# Side-chain requirements for a minibinder against a Bacteroidales toprim domain

A surface that mixes nonpolar and charged groups poses a problem of balance: a binder must cover the former without stripping water from the latter and leaving them unpaired. The site studied here, on a toprim domain-containing protein from Bacteroidales, spread such a mixture across helices, loops and a strand.

Target sequence: QLEYWRTFQLVSTNVAGGYEIRSKLFKGCIPPKDVSLIKPEDTASDVCSVFEGFMDFLSADTLGIGGNGDSLVLNSVANVGKAVKHLDGYGRIDCFLDRDEAGRRTLEALKGHYGGRVCDRSALYDGCKDLNEYLQLTAKKEMNNNLKIKGQ

Starting minibinder, 84 residues: MEIERHDGYTFLFYETRSGFLLVFILDEEGRLLAVGLAPLNEEGEPENFEEVPPKSDSPEEARELIRLYISMAERRAERWRIVQ

Co-folded model of the target and the binder:
Amino acid sequence: QLEYWRTFQLVSTNVAGGYEIRSKLFKGCIPPKDVSLIKPEDTASDVCSVFEGFMDFLSADTLGIGGNGDSLVLNSVANVGKAVKHLDGYGRIDCFLDRDEAGRRTLEALKGHYGGRVCDRSALYDGCKDLNEYLQLTAKKEMNNNLKIKGQ
Amino acid sequence: MEIERHDGYTFLFYETRSGFLLVFILDEEGRLLAVGLAPLNEEGEPENFEEVPPKSDSPEEARELIRLYISMAERRAERWRIVQ
Repeated sequence: QLEYWRTFQLVSTNVAGGYEIRSKLFKGCIPPKDVSLIKPEDTASDVCSVFEGFMDFLSADTLGIGGNGDSLVLNSVANVGKAVKHLDGYGRIDCFLDRDEAGRRTLEALKGHYGGRVCDRSALYDGCKDLNEYLQLTAKKEMNNNLKIKGQ
Repeated sequence: MEIERHDGYTFLFYETRSGFLLVFILDEEGRLLAVGLAPLNEEGEPENFEEVPPKSDSPEEARELIRLYISMAERRAERWRIVQ
């Protein structure tokens, strides 16, 4: 439902209009208080995959990365402490965090709680900040291949 | 899909059956400037709005990326649940 968008001031008239409009959209959403735990249709998974946001979670699913177990979405790196209680029961914790300072600190915090159970999976998207950037670049390559095939 | 236009920009608002809001922002030439994603809560309000810059050089790429994001967000609504 989109009716509340009419109460937001989404319009910008400055020289960087596109940027300001995007910033107002971002600021108009309700911030979460907690992590999101996502379980596939059924039972016991010994592995939990950890993502910073739903965009990364959905990107991993689309790319076939991350496997079929449980997933935890932090919603904010500030929520890493809240993630700890949900991760106690997993033998392996696969992290798909951003390749930046905040992601590194989050990874270190999880390793502090769980030690060797924590696996950094960010090498799968080396050269990209996150899984969604990797998805976009992969999709762009496929579009270029399709254009070459049609040209032949 | 709802469409709004402001100052030469086009906004596409798409609510998925899986309970996500997608927002696409296009320039006057139809190039994709931004994609936003948020899950909708039980009141239909977006939470955790995430914005990413797209990698679009043309209107054709923009249309393909829009299709990609819609497909991505609709993909698995029936195959998992958010427990919170």

All structures and effects on binding were a prediction model's estimates, presumably reasonable but never measured. Each candidate was compared with the parent sequence, meaning the best design up to that point.

## Y69L and Q84W

The candidate carrying Y69L and Q84W was strongly disfavored by the calculation. In the binder's helix, Y69 had lain against target M55 and hydrogen-bonded to target N132 and Q136, whereas loop residue Q84 had only grazed the target. Leucine cannot make those side-chain bonds, a plausible cause, but the complex could not be modelled reliably and the bulky tryptophan may also have contributed.

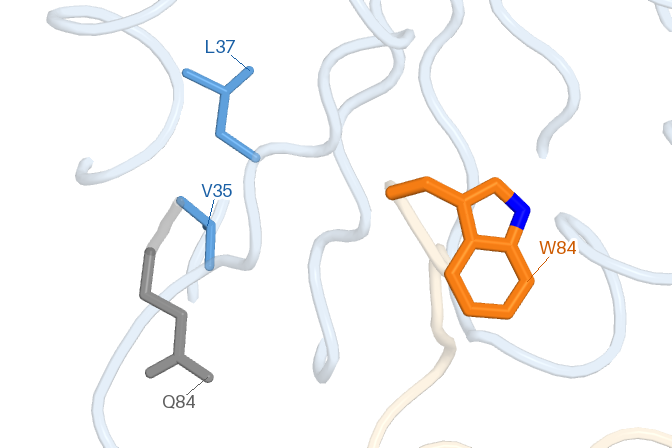
Q84W laid onto the parent's pose near target V35 and L37, with the old side chain gray, the new one orange and target residues blue. In every panel, a dashed line is a polar contact in that particular model; a bond that most other predictions lack is treated as absent in the text.

## D57E and M72K

The calculation also strongly disfavored D57E with M72K, leaving the binder's placement uncertain. Loop residue D57 had lacked a regular partner, while M72 in the helix had rested on target L58. Bringing a charge to that nonpolar contact seemed more likely to be harmful than lengthening a loop acid.

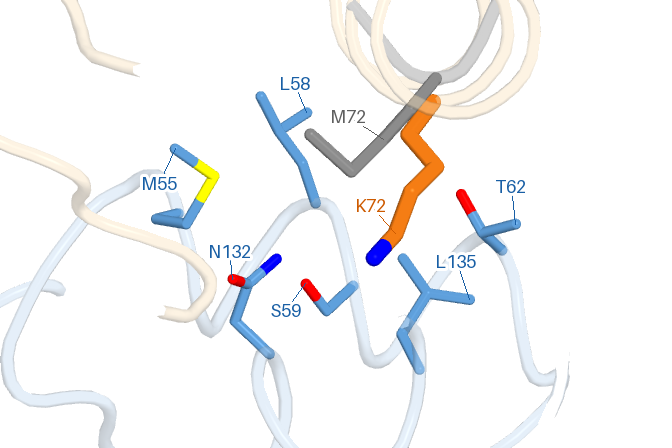
M72K laid onto the parent's pose, with target M55, L58, T62 and L135.

## L65R and Q84N

Together, L65R and Q84N were heavily disfavored. L65 in the binder's helix had met target M143, and charged arginine presumably suited that methionine poorly. No dependable arrangement emerged to test this reading, and the starting design remained the parent sequence.

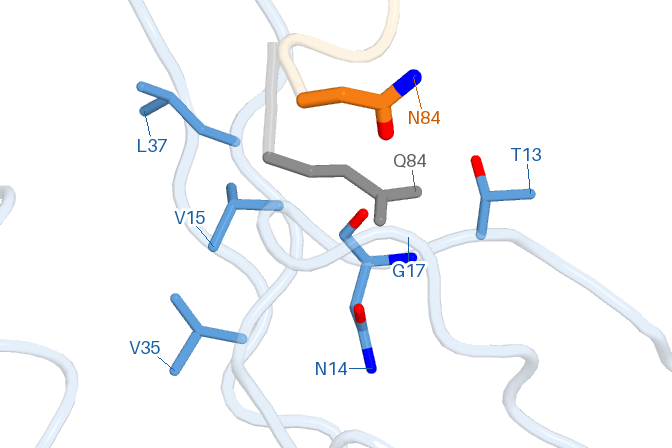
Q84N with target residues including N14, V35 and L37.

## P54V and Q84N

Paired with P54V, Q84N was favored by the calculation, and both changes entered the parent sequence. In a binder loop, V54 settled against target Q136, which proline had only brushed, while N84 stayed peripheral. The binder shifted, and its Y69 no longer packed against target Q136. Valine may have fitted the loop better, although its effect was not isolated. The tolerance of N84 here implicated L65R in the preceding result.

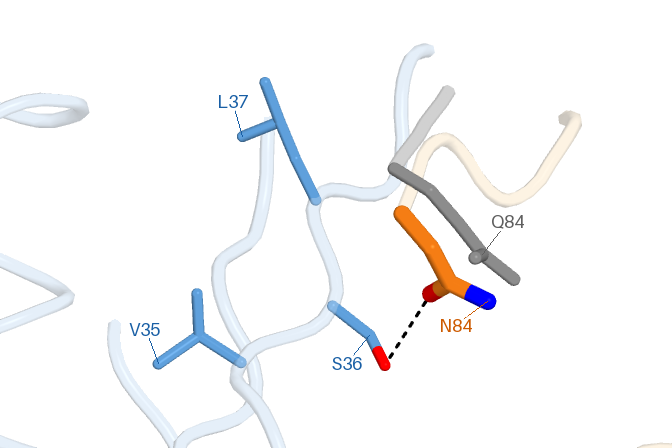
Q84N beside target V35, S36 and L37.

## E47K and L65F

E47K with L65F was neither favored nor disfavored. Binder strand position 47 skimmed target I30 with either charge. F65 kept the contact with target M143 and reached target Q136, while binder D57 and E61 formed salt bridges to target K140. A larger nonpolar residue apparently fitted, but the extra contacts brought no net advantage.

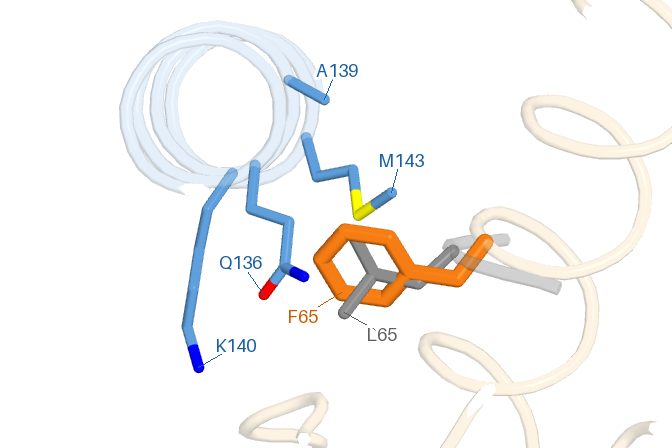
L65F among target Q136, A139, K140 and M143.

## R76K and V83E

The calculation was largely indifferent to R76K and V83E. Lysine preserved the salt bridge from the binder's helix to target D61. Near the binder's terminus, E83 retained the backbone hydrogen bond to target L37, which requires no particular side chain. These conserved interactions may explain the tolerance, despite a shift in pose.

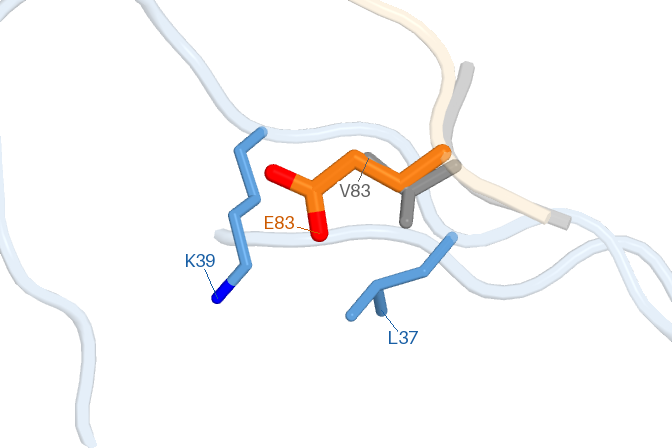
V83E alongside target L37 and K39.

## I3F and R81Q

Introducing I3F and R81Q left the candidate about level with the parent sequence. Both lay in binder strands, and position 3 had no lasting target contact in either form. Q81 lost the backbone hydrogen bond to target K39, suggesting that this one link between the strands was dispensable.

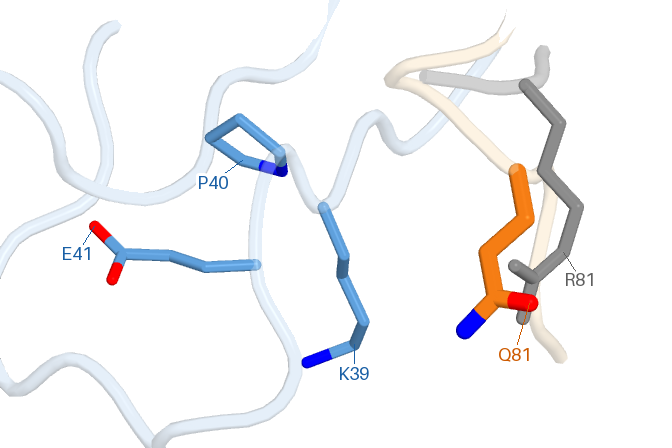
R81Q near target K39, P40 and E41.

## P39V and R76F

The calculation favored P39V with R76F, and both were carried into the parent sequence. Binder strand residue V39 lay against target F54, as proline had. In the helix, F76 gave up the salt bridge to target D61 and nestled against target I38, F57 and L58, while binder M72 gained target T62 and L135. Covering this hydrophobic patch with a ring plausibly outweighed the lost ion pair, though valine's preference for strands may also have helped.

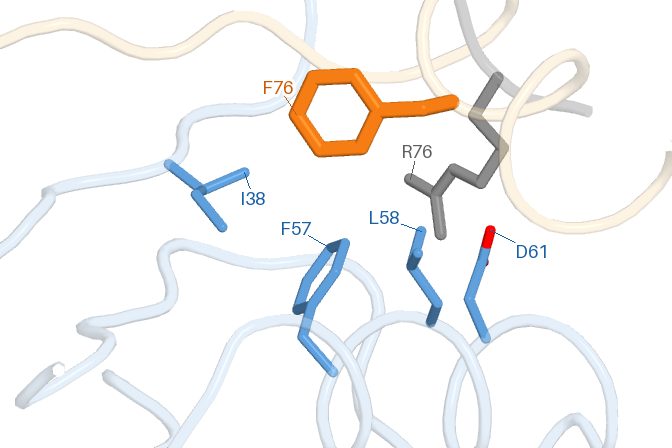
R76F with target I38, F57, L58 and D61.

## F20D and E50Q

F20D combined with E50Q was disfavored. In the binder's strands, D20 lost the aromatic contact with target F54, whereas Q50 kept glutamate's hydrogen bonds to the backbone of target F54 and M55. The binder also moved. Loss of the ring was the more visible explanation, but a neutral amide might also accept those bonds less well.

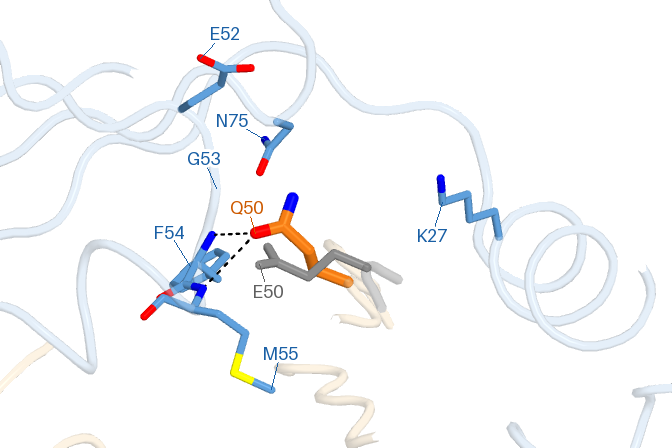
E50Q near target G53, F54, M55 and N75.

## L65I and R81D

No clear preference emerged for L65I with R81D. Isoleucine maintained the nonpolar contact with target M143. D81 kept the backbone bond to target K39 but approached the like charge of target E41, a cost perhaps offset by new salt bridges from binder D57 and E61 to target K140.

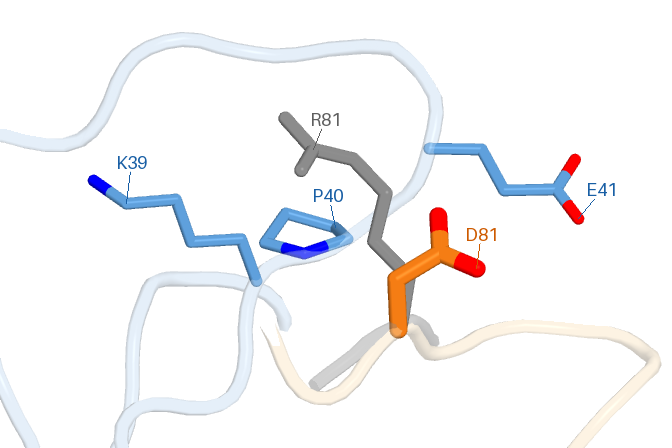
R81D beside target K39, P40 and E41.

## E51Q and K55L

E51Q and K55L were together essentially neutral. Binder strand residue 51 lost its hydrogen bond to target S23, apparently an expendable one. Loop residue 55 bonded to target K140 through its own backbone, so leucine could serve in place of lysine.

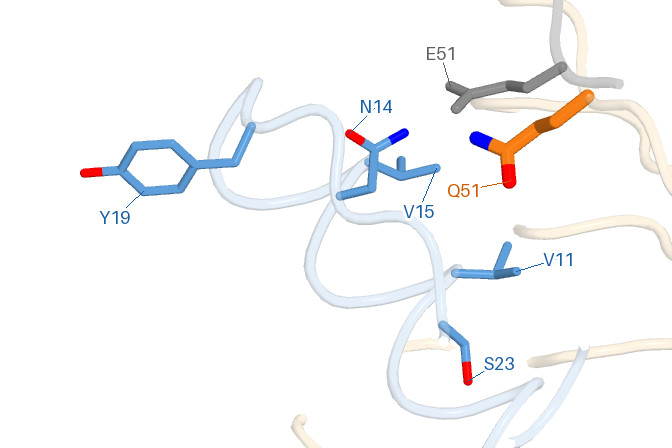
E51Q with target V11, Y19 and S23.

## E50Y and E64F

The calculation disfavored the pairing of E50Y and E64F. Y50 still touched target G53 but lost the hydrogen bonds to the backbone of target F54 and M55. In the helix, F64 met target A139 and M143, while neighboring L65 lost its contact with that methionine. Leaving the target's backbone groups without their partner was a likely cost, although the changes were not tested separately.

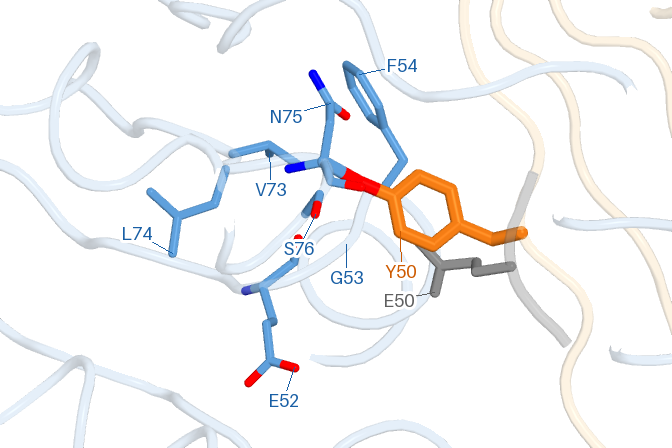
E50Y among target G53, F54 and N75.

## E47N and E61D

With E47N and E61D, the candidate fared much like the parent sequence. Binder residue 47 moved from target K33 to target I30, and the shorter acid at helix position 61 no longer reached target K140. Neither original contact appeared essential.

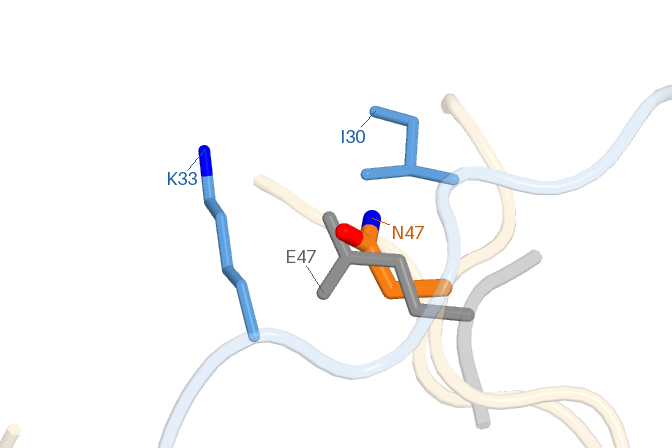
E47N with target I30 and K33.

## G44S and E60K

G44S with E60K made little difference to the calculation. Binder strand residue 44 lost a glancing contact with target Q1, and helix residue 60 acquired one with target L147. Both probably lay too far toward the margins to matter.

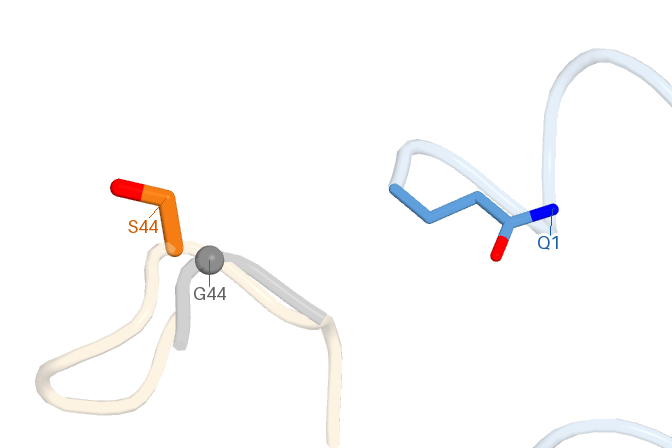
G44S shown with target Q1.

## D7Q and F49I

The loop changes D7Q and F49I were jointly neither favored nor disfavored. Q7 gave up a salt bridge to target R22. I49 lost target K27 but stayed against target F26 and bonded through its backbone to target K33, suggesting that an aliphatic residue could stand in for the ring.

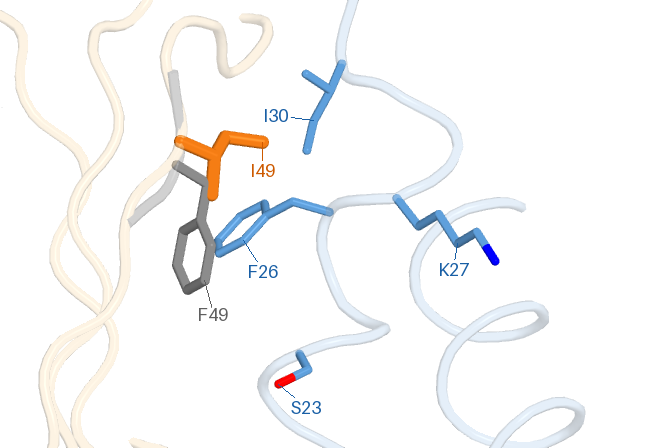
F49I near target S23, F26, K27 and I30.

## E15L and I25D

The calculation placed E15L with I25D roughly on a par with the parent sequence. Of these binder strand positions, 15 lost only a faint contact with target Q1. Residue 25 exchanged nonpolar contact with target Y19 for a salt bridge to target R22, possibly an even trade.

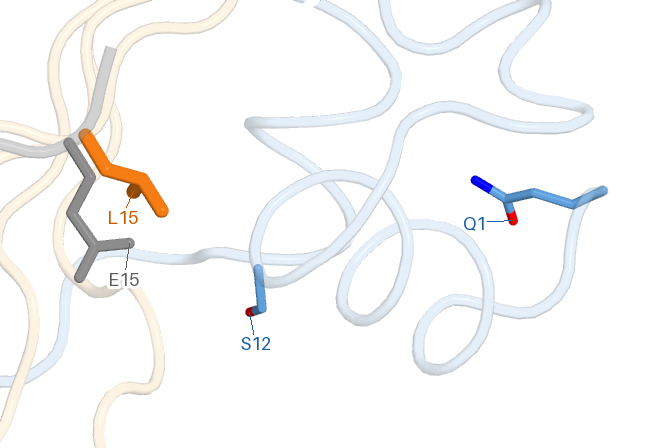
E15L shown with target Q1 and S12.

## F11V and A73V

F11V and A73V produced no appreciable gain or loss. Shrinking binder strand residue 11 removed its contacts with target F8 and R22, while helix residue 73 still scarcely reached target L58. The contacts did not explain why losing the ring cost so little.

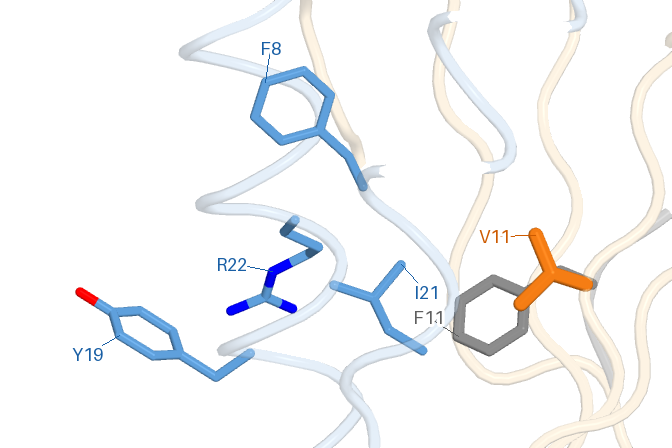
F11V with target F8, Y19, I21 and R22.

## F13D and R79A

The combination of F13D and R79A was about neutral. In a binder strand, D13 no longer engaged target W5 and F8. In the helix, A79 lost a salt bridge to target D61 and a hydrogen bond to target N68, but paired its backbone with that of target E41. New bonds from binder N84 to the backbone of target V35 and L37 may have helped compensate.

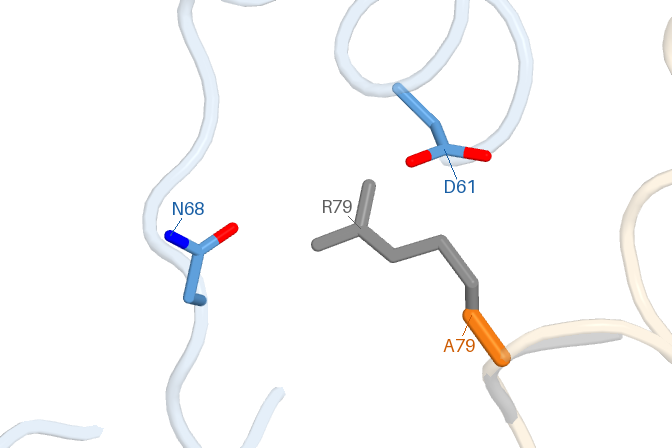
R79A beside target D61 and N68.

## The design carrying P39V, P54V, R76F and Q84N

The best design overall arose when P39V and R76F were added to P54V and Q84N. The calculation strongly favored it over the starting minibinder.

Final sequence: MEIERHDGYTFLFYETRSGFLLVFILDEEGRLLAVGLAVLNEEGEPENFEEVPVKSDSPEEARELIRLYISMAERFAERWRIVN

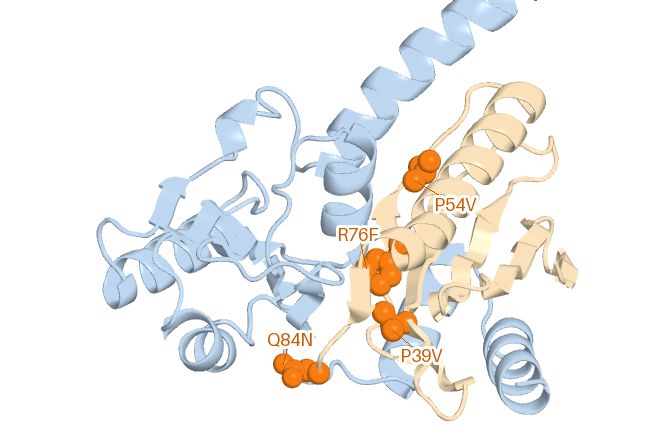
The whole final complex, with the target pale blue, the binder pale orange and side chains differing from the start as orange spheres.

The predictions favored nonpolar cover for target I38, F54, M55, F57 and L58, supplied by binder F20, L37, V39, M72, F76, W80 and I82. They also favored a hydrophobic residue at binder position 65, facing target M143, where leucine, isoleucine and phenylalanine all served, and a loop carrying valine beside target Q136. The preferred polar contacts were a hydrogen-bond acceptor such as binder E50 for the backbone of target F54 and M55, and binder Y69 for target N132. Binder positions 81 and 83 lay along the target's strand and accepted varied side chains, while the rings at 11 and 13 could each be lost.

Because the changes came in pairs, the liabilities remained inferences. The predictions argued against placing a charge at binder positions 20, 65 or 72, and against replacing E50 or Y69 with residues that gave up their hydrogen bonds.